The target is a YjbQ family protein from Thermoprotei.

Target sequence: MVTLITLESCGKGVYDITPRILEIVEKSGKNDGVVVVSSLSPLTAIITIEYESRLLGDLLKLIDELPVKDPYLQISLFPRSIALPLVNGDLELGSFQQVALLDLNADKGERKVGVTIL

Starting nanobody, numbered sequentially along the chain: QVQLVESGGGLVQPGGRLRLSCAASGFSLKFFKVQWYRQSPGTERELVAAISSNGRKTDYGDSVKGRFTISRDNAKTTVYLEMNSLKPEDTATYYCSAHELEDTYWGRGTQVTVSS

Folding the sequences together gives this model.
């Protein structure tokens, strides 16, 4: 029911997981429904964003400039899970948006994401 | 093993046309957004066009809008850049790219030269 994505994080950053989600959707054989994407690791969140270097840099800078420096509080501002329509085998995202893992961990290491297709 | 390969470049006269291709070897481009960039010597890479993984969304740089068309085939293993009304300022090496996680994959590029 829930399929796991395991990825190696290089530390704080934004990681485009859309290709892996779409591969899971294809293997499921489902073309219509809802895909729920969930971060399963501490200090991580799921966002949709255009995966463009300037915008990603601005996002990380914005987080660094928050008045609160506790990363557990910072990450709480972002969703742990998102639900996306699946239509004709594809995710309904905004123009050029990708699904990404926002990772506020300073250390590199393994992160987990759950994909549930309803 | 895992490569992007551009092809279709060449020498054309102003007003001419070319069709560039981008294909992946060792993985499927099916699930990837693909972007075309170009670079002339001494300049930074310039985004030319982008296409979403499902092909429904496209975007173009201002200098090529209306003249270039990005597309992908139904198998989503090849992405094309159709270049019409070519100008000398379109002379550059053209690269396709795709990304996953924090990694960006590039090809070696294909040269396009527009001169009379």
């Amino acid at each position: 029911m829930v399929t796991l994505i395991t990825l190696e994080s290089c530390g704080k950053g934004v990681y485009d997981i859309t290709p892996r989600i779409l591969e899971i959707v294809e293997k499921s054989g489902k073309n219509d429904g809802v895909v729920v994407v969930s971060s399963l690791s501490p200090l991580t969140a799921i966002i949709t964003i255009e995966y463009e270097s300037r915008l990603l840099g601005d996002l990380l800078k914005l987080i660094d400039e928050l008045p609160v420096k506790d990363p557990y509080l910072q990450i709480s501002l972002f969703p742990r899970s998102i639900a996306l329509p699946l239509v004709n085998g594809d995710l309904e995202l905004g123009s050029f948006q990708q699904v990404a893992l926002l990772d506020l961990n300073a250390d590199k290491g393994e992160r987990k994401v759950g994909v549930t297709i309803l | 093993q895992v490569q992007l390969v551009e092809s279709g470049g060449g020498l054309v006269q102003p007003g001419g046309r070319l069709r560039l291709s981008c294909a992946a070897s060792g993985f499927s481009l099916k699930f990837f957004k693909v972007q075309w960039y170009r670079q002339s010597p001494g300049t930074e890479r310039e985004l030319v066009a982008a296409i979403s993984s499902n092909g429904r969304k496209t975007d173009y740089g201002d200098s090529v809008k209306g003249r270039f068309t990005i597309s992908r085939d139904n198998a989503k293993t090849t992405v094309y850049l159709e270049m019409n009304s070519l100008k000398p300022e379109d002379t550059a090496t053209y690269y396709c790219s795709a990304h996953e996680l924090e990694d960006t994959y590039w090809g070696r590029g294909t040269q396009v030269t527009v001169s009379s």

Every structure and every effect on binding described here comes from computation, not from experiment.

## Trial 1: F31V

How would binding shift if the starting nanobody, our first template, took on F31V in CDR1?

Prediction: It would likely weaken greatly. The binder's Phe31 lies against a target helix, touching Pro19, Leu22, Glu23 and Glu26. Valine reaches only Pro19 and Leu22, and the binder's His99 also loses its hydrogen bond to the target's Asp16. A short, branched side chain seems unable to cover the surface that the ring spans. Phe31 stays.

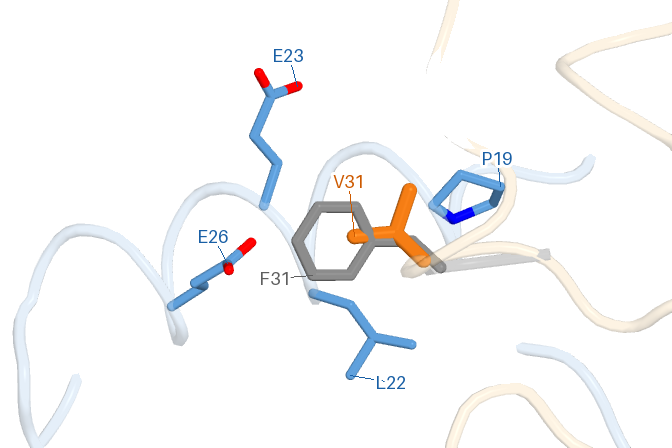
F31V beside the target's Pro19, Leu22, Glu23 and Glu26, with the old side chain in gray, the new one in orange and target residues in blue. In every panel, a dashed line is a polar contact in that particular model; the description keeps to bonds found in a majority of the models.

## Trial 2: N54S

Relative to the template, is the N54S variant, altered in CDR2, a tighter or a looser binder?

Prediction: Neither; its computed affinity is about the same. The binder's Asn54 rests against Asp90 in a target loop, and serine hydrogen-bonds to that residue instead. The binder also gains a salt bridge from Arg56 to Asp90 and a hydrogen bond from Asp59 to the target's Ser95. These additions bring no clear benefit, perhaps because exposed polar groups are already well satisfied by water. Asn54 is retained.

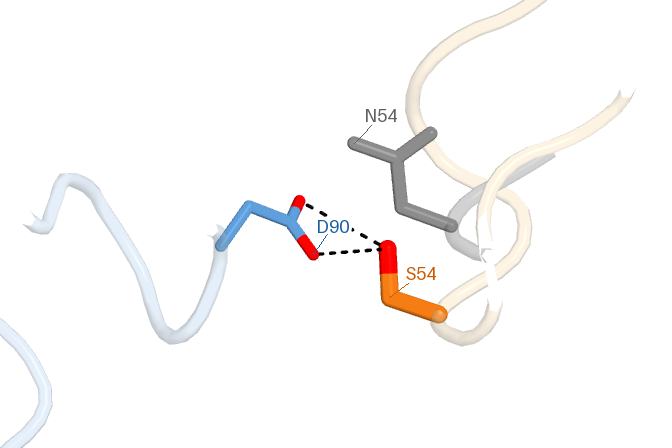
N54S near the target's Asp90.

## Trial 3: L101F

Following L101F in CDR3, how does the binder compare with the template?

Prediction: It binds far worse. The binder's Leu101 nestles among the target's Leu7, Tyr15 and Arg20, while its backbone hydrogen-bonds to the backbone of Asp16 and to Tyr51. With phenylalanine, the complex cannot be modelled reliably, so its contacts are unknown. A rigid ring may fit poorly where the main chain is held so close to the target. Leucine stays.

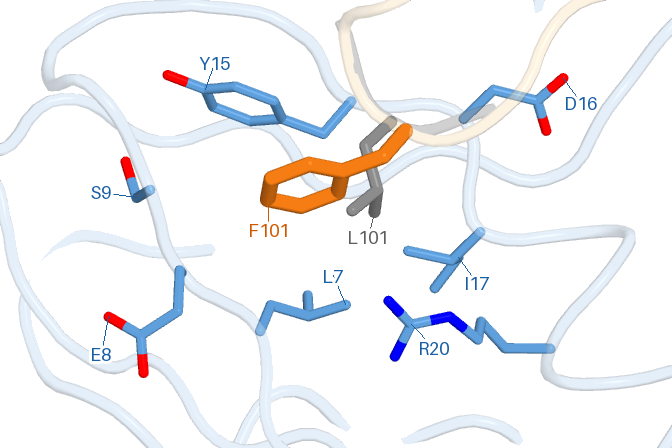
L101F with the target's Leu7, Tyr15, Asp16, Arg20 and neighboring residues.

## Trial 4: F31K

Is it correct to say that the F31K variant outperforms the template?

Prediction: No, it underperforms by a wide margin. Lysine might seem a natural partner for the target's Glu23 and Glu26, but no dependable binding pose emerges. The likely inference is that a flexible, charged chain cannot replace the broad face that the binder's Phe31 lays over Pro19 and Leu22. The template is unchanged.

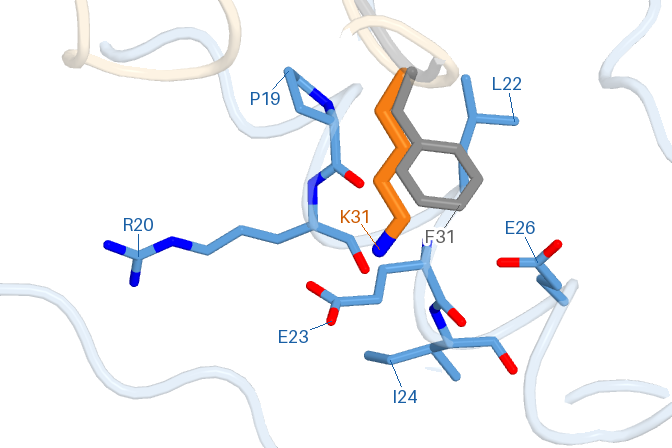
F31K laid onto the earlier design's pose, near the target's Pro19, Leu22, Glu23 and Glu26.

## Trial 5: F31Y and L101F

What would happen to binding if the nanobody took on F31Y and L101F together?

Prediction: It would likely weaken greatly. The binder's Tyr31 keeps the helix contacts of phenylalanine and adds a hydrogen bond to the target's Glu26. Its Phe101 retains Leu7, Tyr15 and the backbone bond to Asp16, but trades Arg20 and the bond to Tyr51 for contacts with Glu8 and Ile17. The binder's His99 also loses its bond to Asp16.

Since L101F does comparable harm alone, it is the likelier cause, though this pair cannot reveal tyrosine's own effect. Neither substitution is kept.

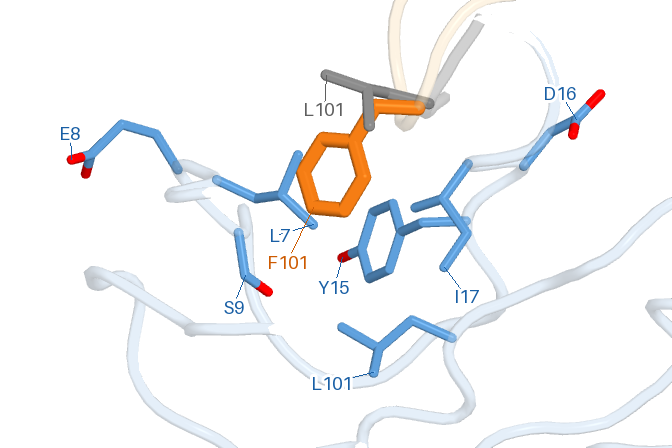
L101F in the double variant, with target residues including Leu7, Glu8, Tyr15, Asp16 and Ile17.

## Trial 6: F31W

Does F31W make a tighter or a looser binder than the template?

Prediction: Looser. Tryptophan covers the target's Pro19, Leu22, Glu23 and Glu26 as phenylalanine does, and adds a hydrogen bond to Glu26, so the contacts alone do not explain the decline. The larger double ring may sit less comfortably on the helix, although it costs less than valine or lysine. Phe31 stays.

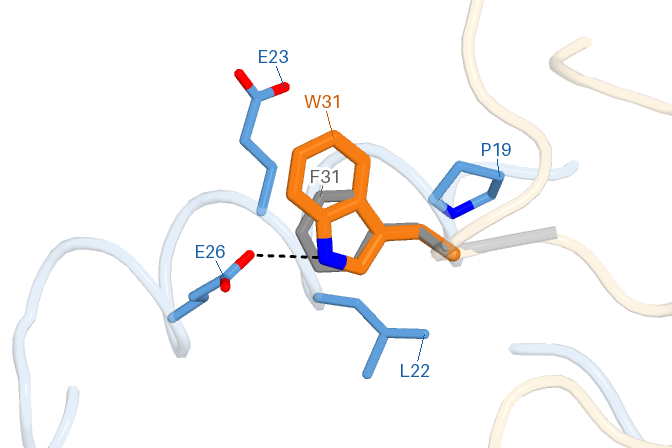
F31W against the target's Pro19, Leu22, Glu23 and Glu26.

## Trial 7: F31L and T58I

After F31L in CDR1 and T58I in CDR2, how does the binder compare with the template?

Prediction: It binds far worse. The variant has no trustworthy pose to examine. In the template, Phe31 covers the target helix, whereas Thr58 makes no lasting contact with the target. Loss of the ring is a plausible cause, given the valine and lysine results, but an indirect effect of T58I cannot be excluded. Both are discarded.

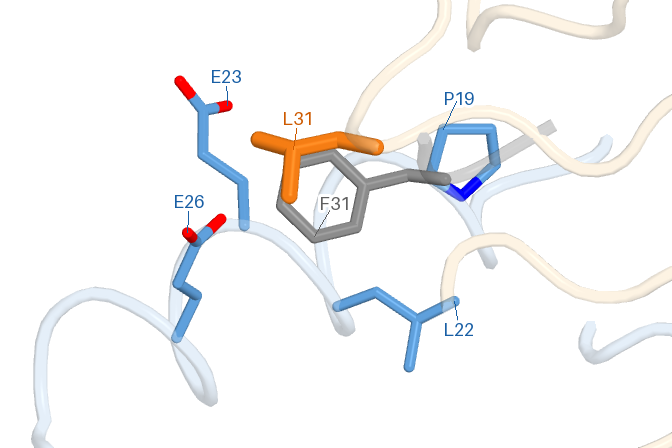
F31L with the target's Pro19, Leu22, Glu23 and Glu26.

## Trial 8: S52T and E102N

Does the variant with S52T in CDR2 and E102N in CDR3 outperform the template?

Prediction: Yes, it binds better. The binder's Ser52 has no stable target contact, while threonine, with its extra methyl group, meets Phe96 in a target loop. Asn102 lies against the target's Tyr15 just as Glu102 does, and the binder's Arg56 gains a salt bridge to Asp90.

Added nonpolar contact with Phe96 could help, as could removing a negative charge near a site with several acidic residues. Neither substitution is tested alone, so the credit belongs to the pair. This variant becomes the template.

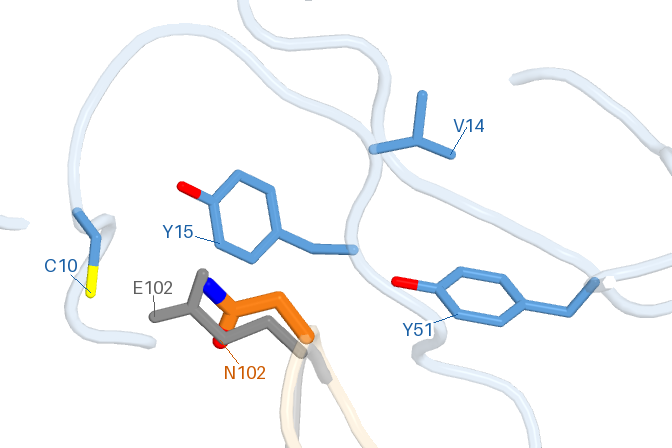
E102N near the target's Cys10, Val14, Tyr15 and Tyr51.

## Trial 9: D59I

How would binding shift if the new template took on D59I in CDR2?

Prediction: It would probably change little. Aspartate and isoleucine at binder position 59 both touch the target's Phe96. A hydrophobic side chain might be expected to suit that ring better, but it makes no new contacts, suggesting that this position is fairly tolerant. Asp59 stays.

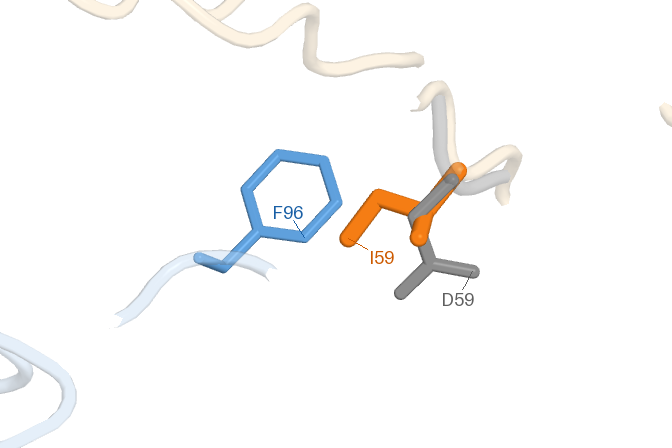
D59I beside the target's Phe96.

## Trial 10: F32N

Relative to the template, is the F32N variant, altered in CDR1, tighter or looser?

Prediction: Looser. The binder's Phe32 leans on the target's Pro19, which asparagine only grazes. Elsewhere, the binder's Thr52 and Lys57 lose contact with Phe96, and its Leu101 with Tyr15.

There are gains too: the binder's Lys33 hydrogen-bonds to the backbone of Phe96 and touches Gln98, and its Glu44 forms a salt bridge with the target's Arg54. These apparently fail to repay the lost packing. Phe32 is retained.

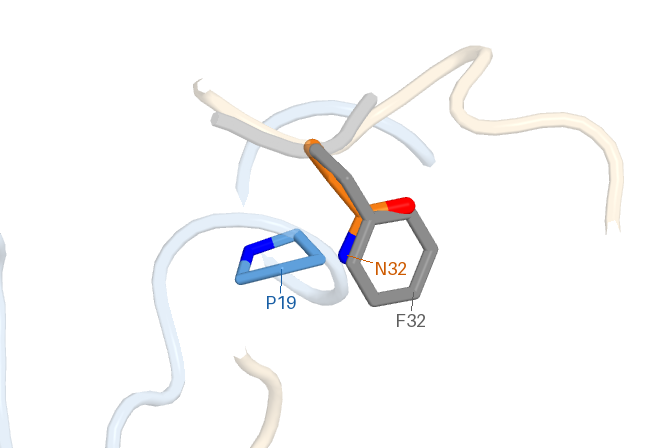
F32N next to the target's Pro19.

## Trial 11: K57N

Following K57N in CDR2, how does the binder compare with the template?

Prediction: It binds better. The binder's Lys57 hydrogen-bonds to the target's Ser95 and lies against Phe96. Asparagine keeps only the Phe96 contact, so the contacts do not account for the gain. Possibly a shorter, neutral side chain is less costly to immobilize and shield from water beside the ring. K57N joins S52T and E102N in the template.

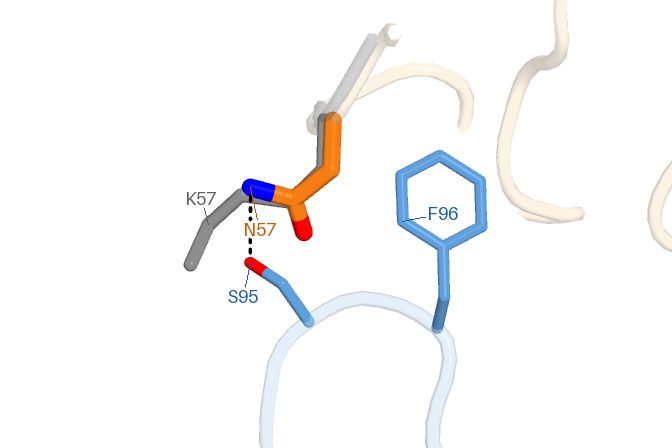
K57N with the target's Ser95 and Phe96.

## Trial 12: F32L and I51L

Is it correct to say that F32L in CDR1 together with I51L in CDR2 improves on the template?

Prediction: No, the variant underperforms. The binder's Leu32 still touches the target's Pro19, but Leu51 loses the faint contact that isoleucine has with Phe96. The binder's Thr52 and Asn57 lose Phe96 as well, suggesting that CDR2 sits less snugly there. F32N also disturbs the Phe96 contacts, so the ring at position 32 may help seat the binder, but the two substitutions here cannot be separated. Neither is carried forward.

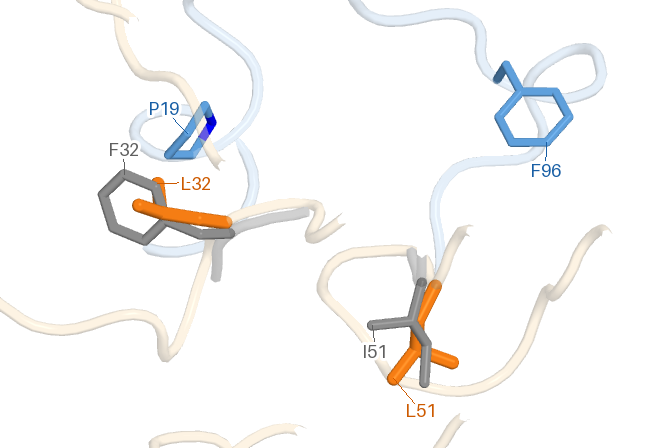
F32L and I51L with the target's Pro19 and Phe96.

## Trial 13: F31Y

How would binding shift if the template took on F31Y by itself?

Prediction: It would probably stay about the same. Tyrosine preserves the contacts with the target's Pro19, Leu22, Glu23 and Glu26, and its hydroxyl allows a hydrogen bond to Glu26. The binder's Asn57 picks up Ser95, while its Asn54 loses contact with Asp90.

A single aromatic ring seems to be what matters, with the extra bond adding little. Although the template has since changed, this result also supports L101F as the source of the loss in trial 5. Phe31 stays.

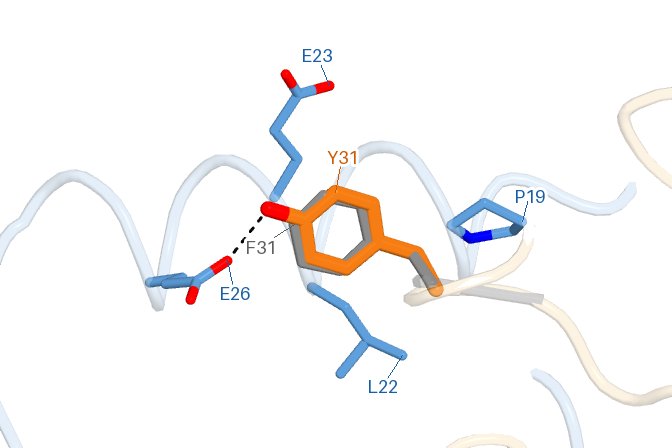
F31Y against the target's Pro19, Leu22, Glu23 and Glu26.

## Trial 14: K33W

Is the K33W variant, altered in CDR1, a tighter or a looser binder than the template?

Prediction: Looser. The binder's Lys33 lies along the target's Phe96. Tryptophan keeps that contact and extends to Tyr51 and Gln98, while the binder's Asn57 gains Ser95. The wider contact does not explain the decline. The bulky ring may crowd the site, or the positive charge may be missed near the target's acidic residues. Lys33 is retained.

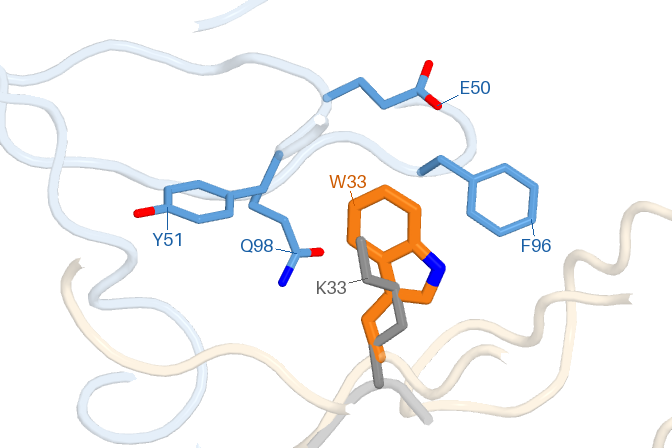
K33W among the target's Glu50, Tyr51, Phe96 and Gln98.

## Trial 15: K30Q

Following K30Q in CDR1, how does the binder compare with the template?

Prediction: It binds far worse. The binder's Lys30 forms a salt bridge with Glu26 on the target helix. Glutamine is long and polar but uncharged, and the variant settles into no reliable pose. The charge pair probably helps hold CDR1 in place, though there are no new contacts to check this against. Lys30 stays.

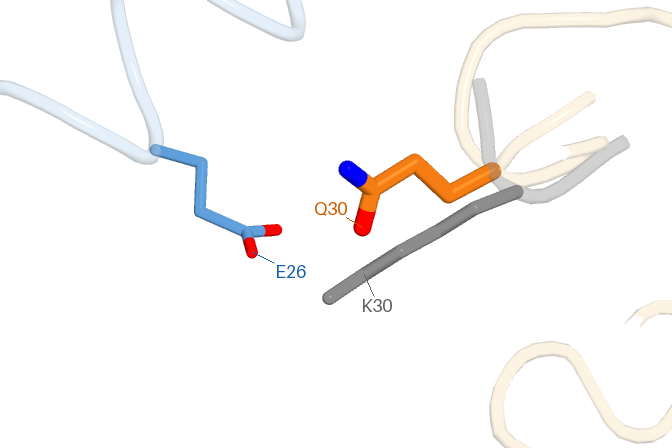
K30Q laid onto the earlier design's pose, near the target's Glu26.

## Trial 16: T52M

Does the T52M variant, altered in CDR2, outperform the template?

Prediction: No, it binds worse. Methionine touches the target's Phe96 as threonine does, but the binder's Asn54 loses contact with Asp90. The longer side chain may nudge CDR2 out of position, suggesting that this spot suits a compact residue. Thr52 is retained.

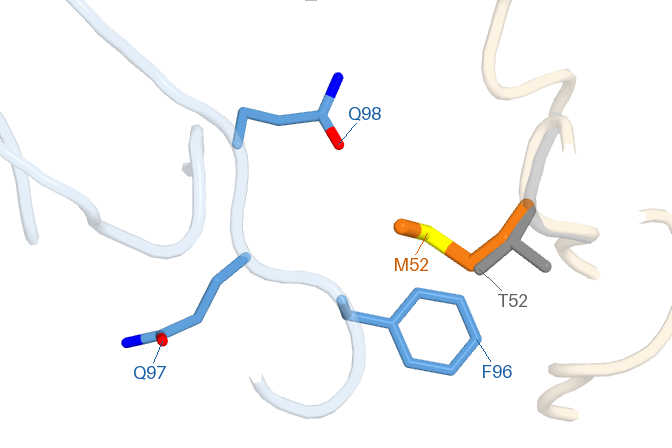
T52M near the target's Phe96, Gln97 and Gln98.

## What the predictions favor

The best design carries S52T, K57N and E102N. It is predicted to bind far better than the starting nanobody, and its interface is modelled with confidence.

Final sequence: QVQLVESGGGLVQPGGRLRLSCAASGFSLKFFKVQWYRQSPGTERELVAAITSNGRNTDYGDSVKGRFTISRDNAKTTVYLEMNSLKPEDTATYYCSAHELNDTYWGRGTQVTVSS

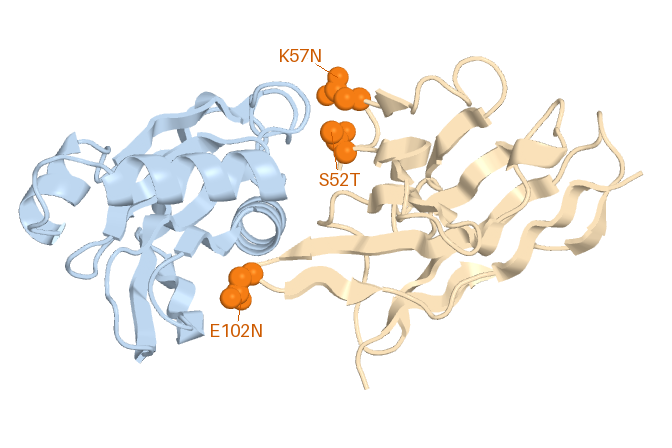
The final complex, with the target in pale blue, the binder in pale orange and the side chains that differ from the start as orange spheres.

On the target helix running from Pro19 to Glu26, the predictions favor a positive charge at binder position 30 to pair with Glu26, and a single aromatic ring, phenylalanine or tyrosine, at 31. Phenylalanine is also preferred at 32, against Pro19.

Around the target's Tyr15 and Asp16, they favor leucine at binder position 101, which touches Leu7 and bonds through its backbone to Asp16 and Tyr51. Beside it, the binder's His99 hydrogen-bonds to Asp16 and its Glu100 pairs with Arg20, although neither is tested by substitution. Asparagine at 102, against Tyr15, is favored as part of a pair with Thr52.

Around the target's Phe96, the best model places the binder's Lys33, Ala50, Thr52, Asn57 and Asp59, with Asn54 and Arg56 engaging Asp90 nearby. Compact, neutral side chains suit 52 and 57, while 54 tolerates serine and 59 tolerates isoleucine.

The predictions argue against removing the charge at binder position 30 or the rings at 31 and 32, and against added bulk such as tryptophan at 31 or 33, methionine at 52 or phenylalanine at 101. Extra hydrogen bonds and wider contact do not by themselves improve predicted binding, and a close fit appears to matter more.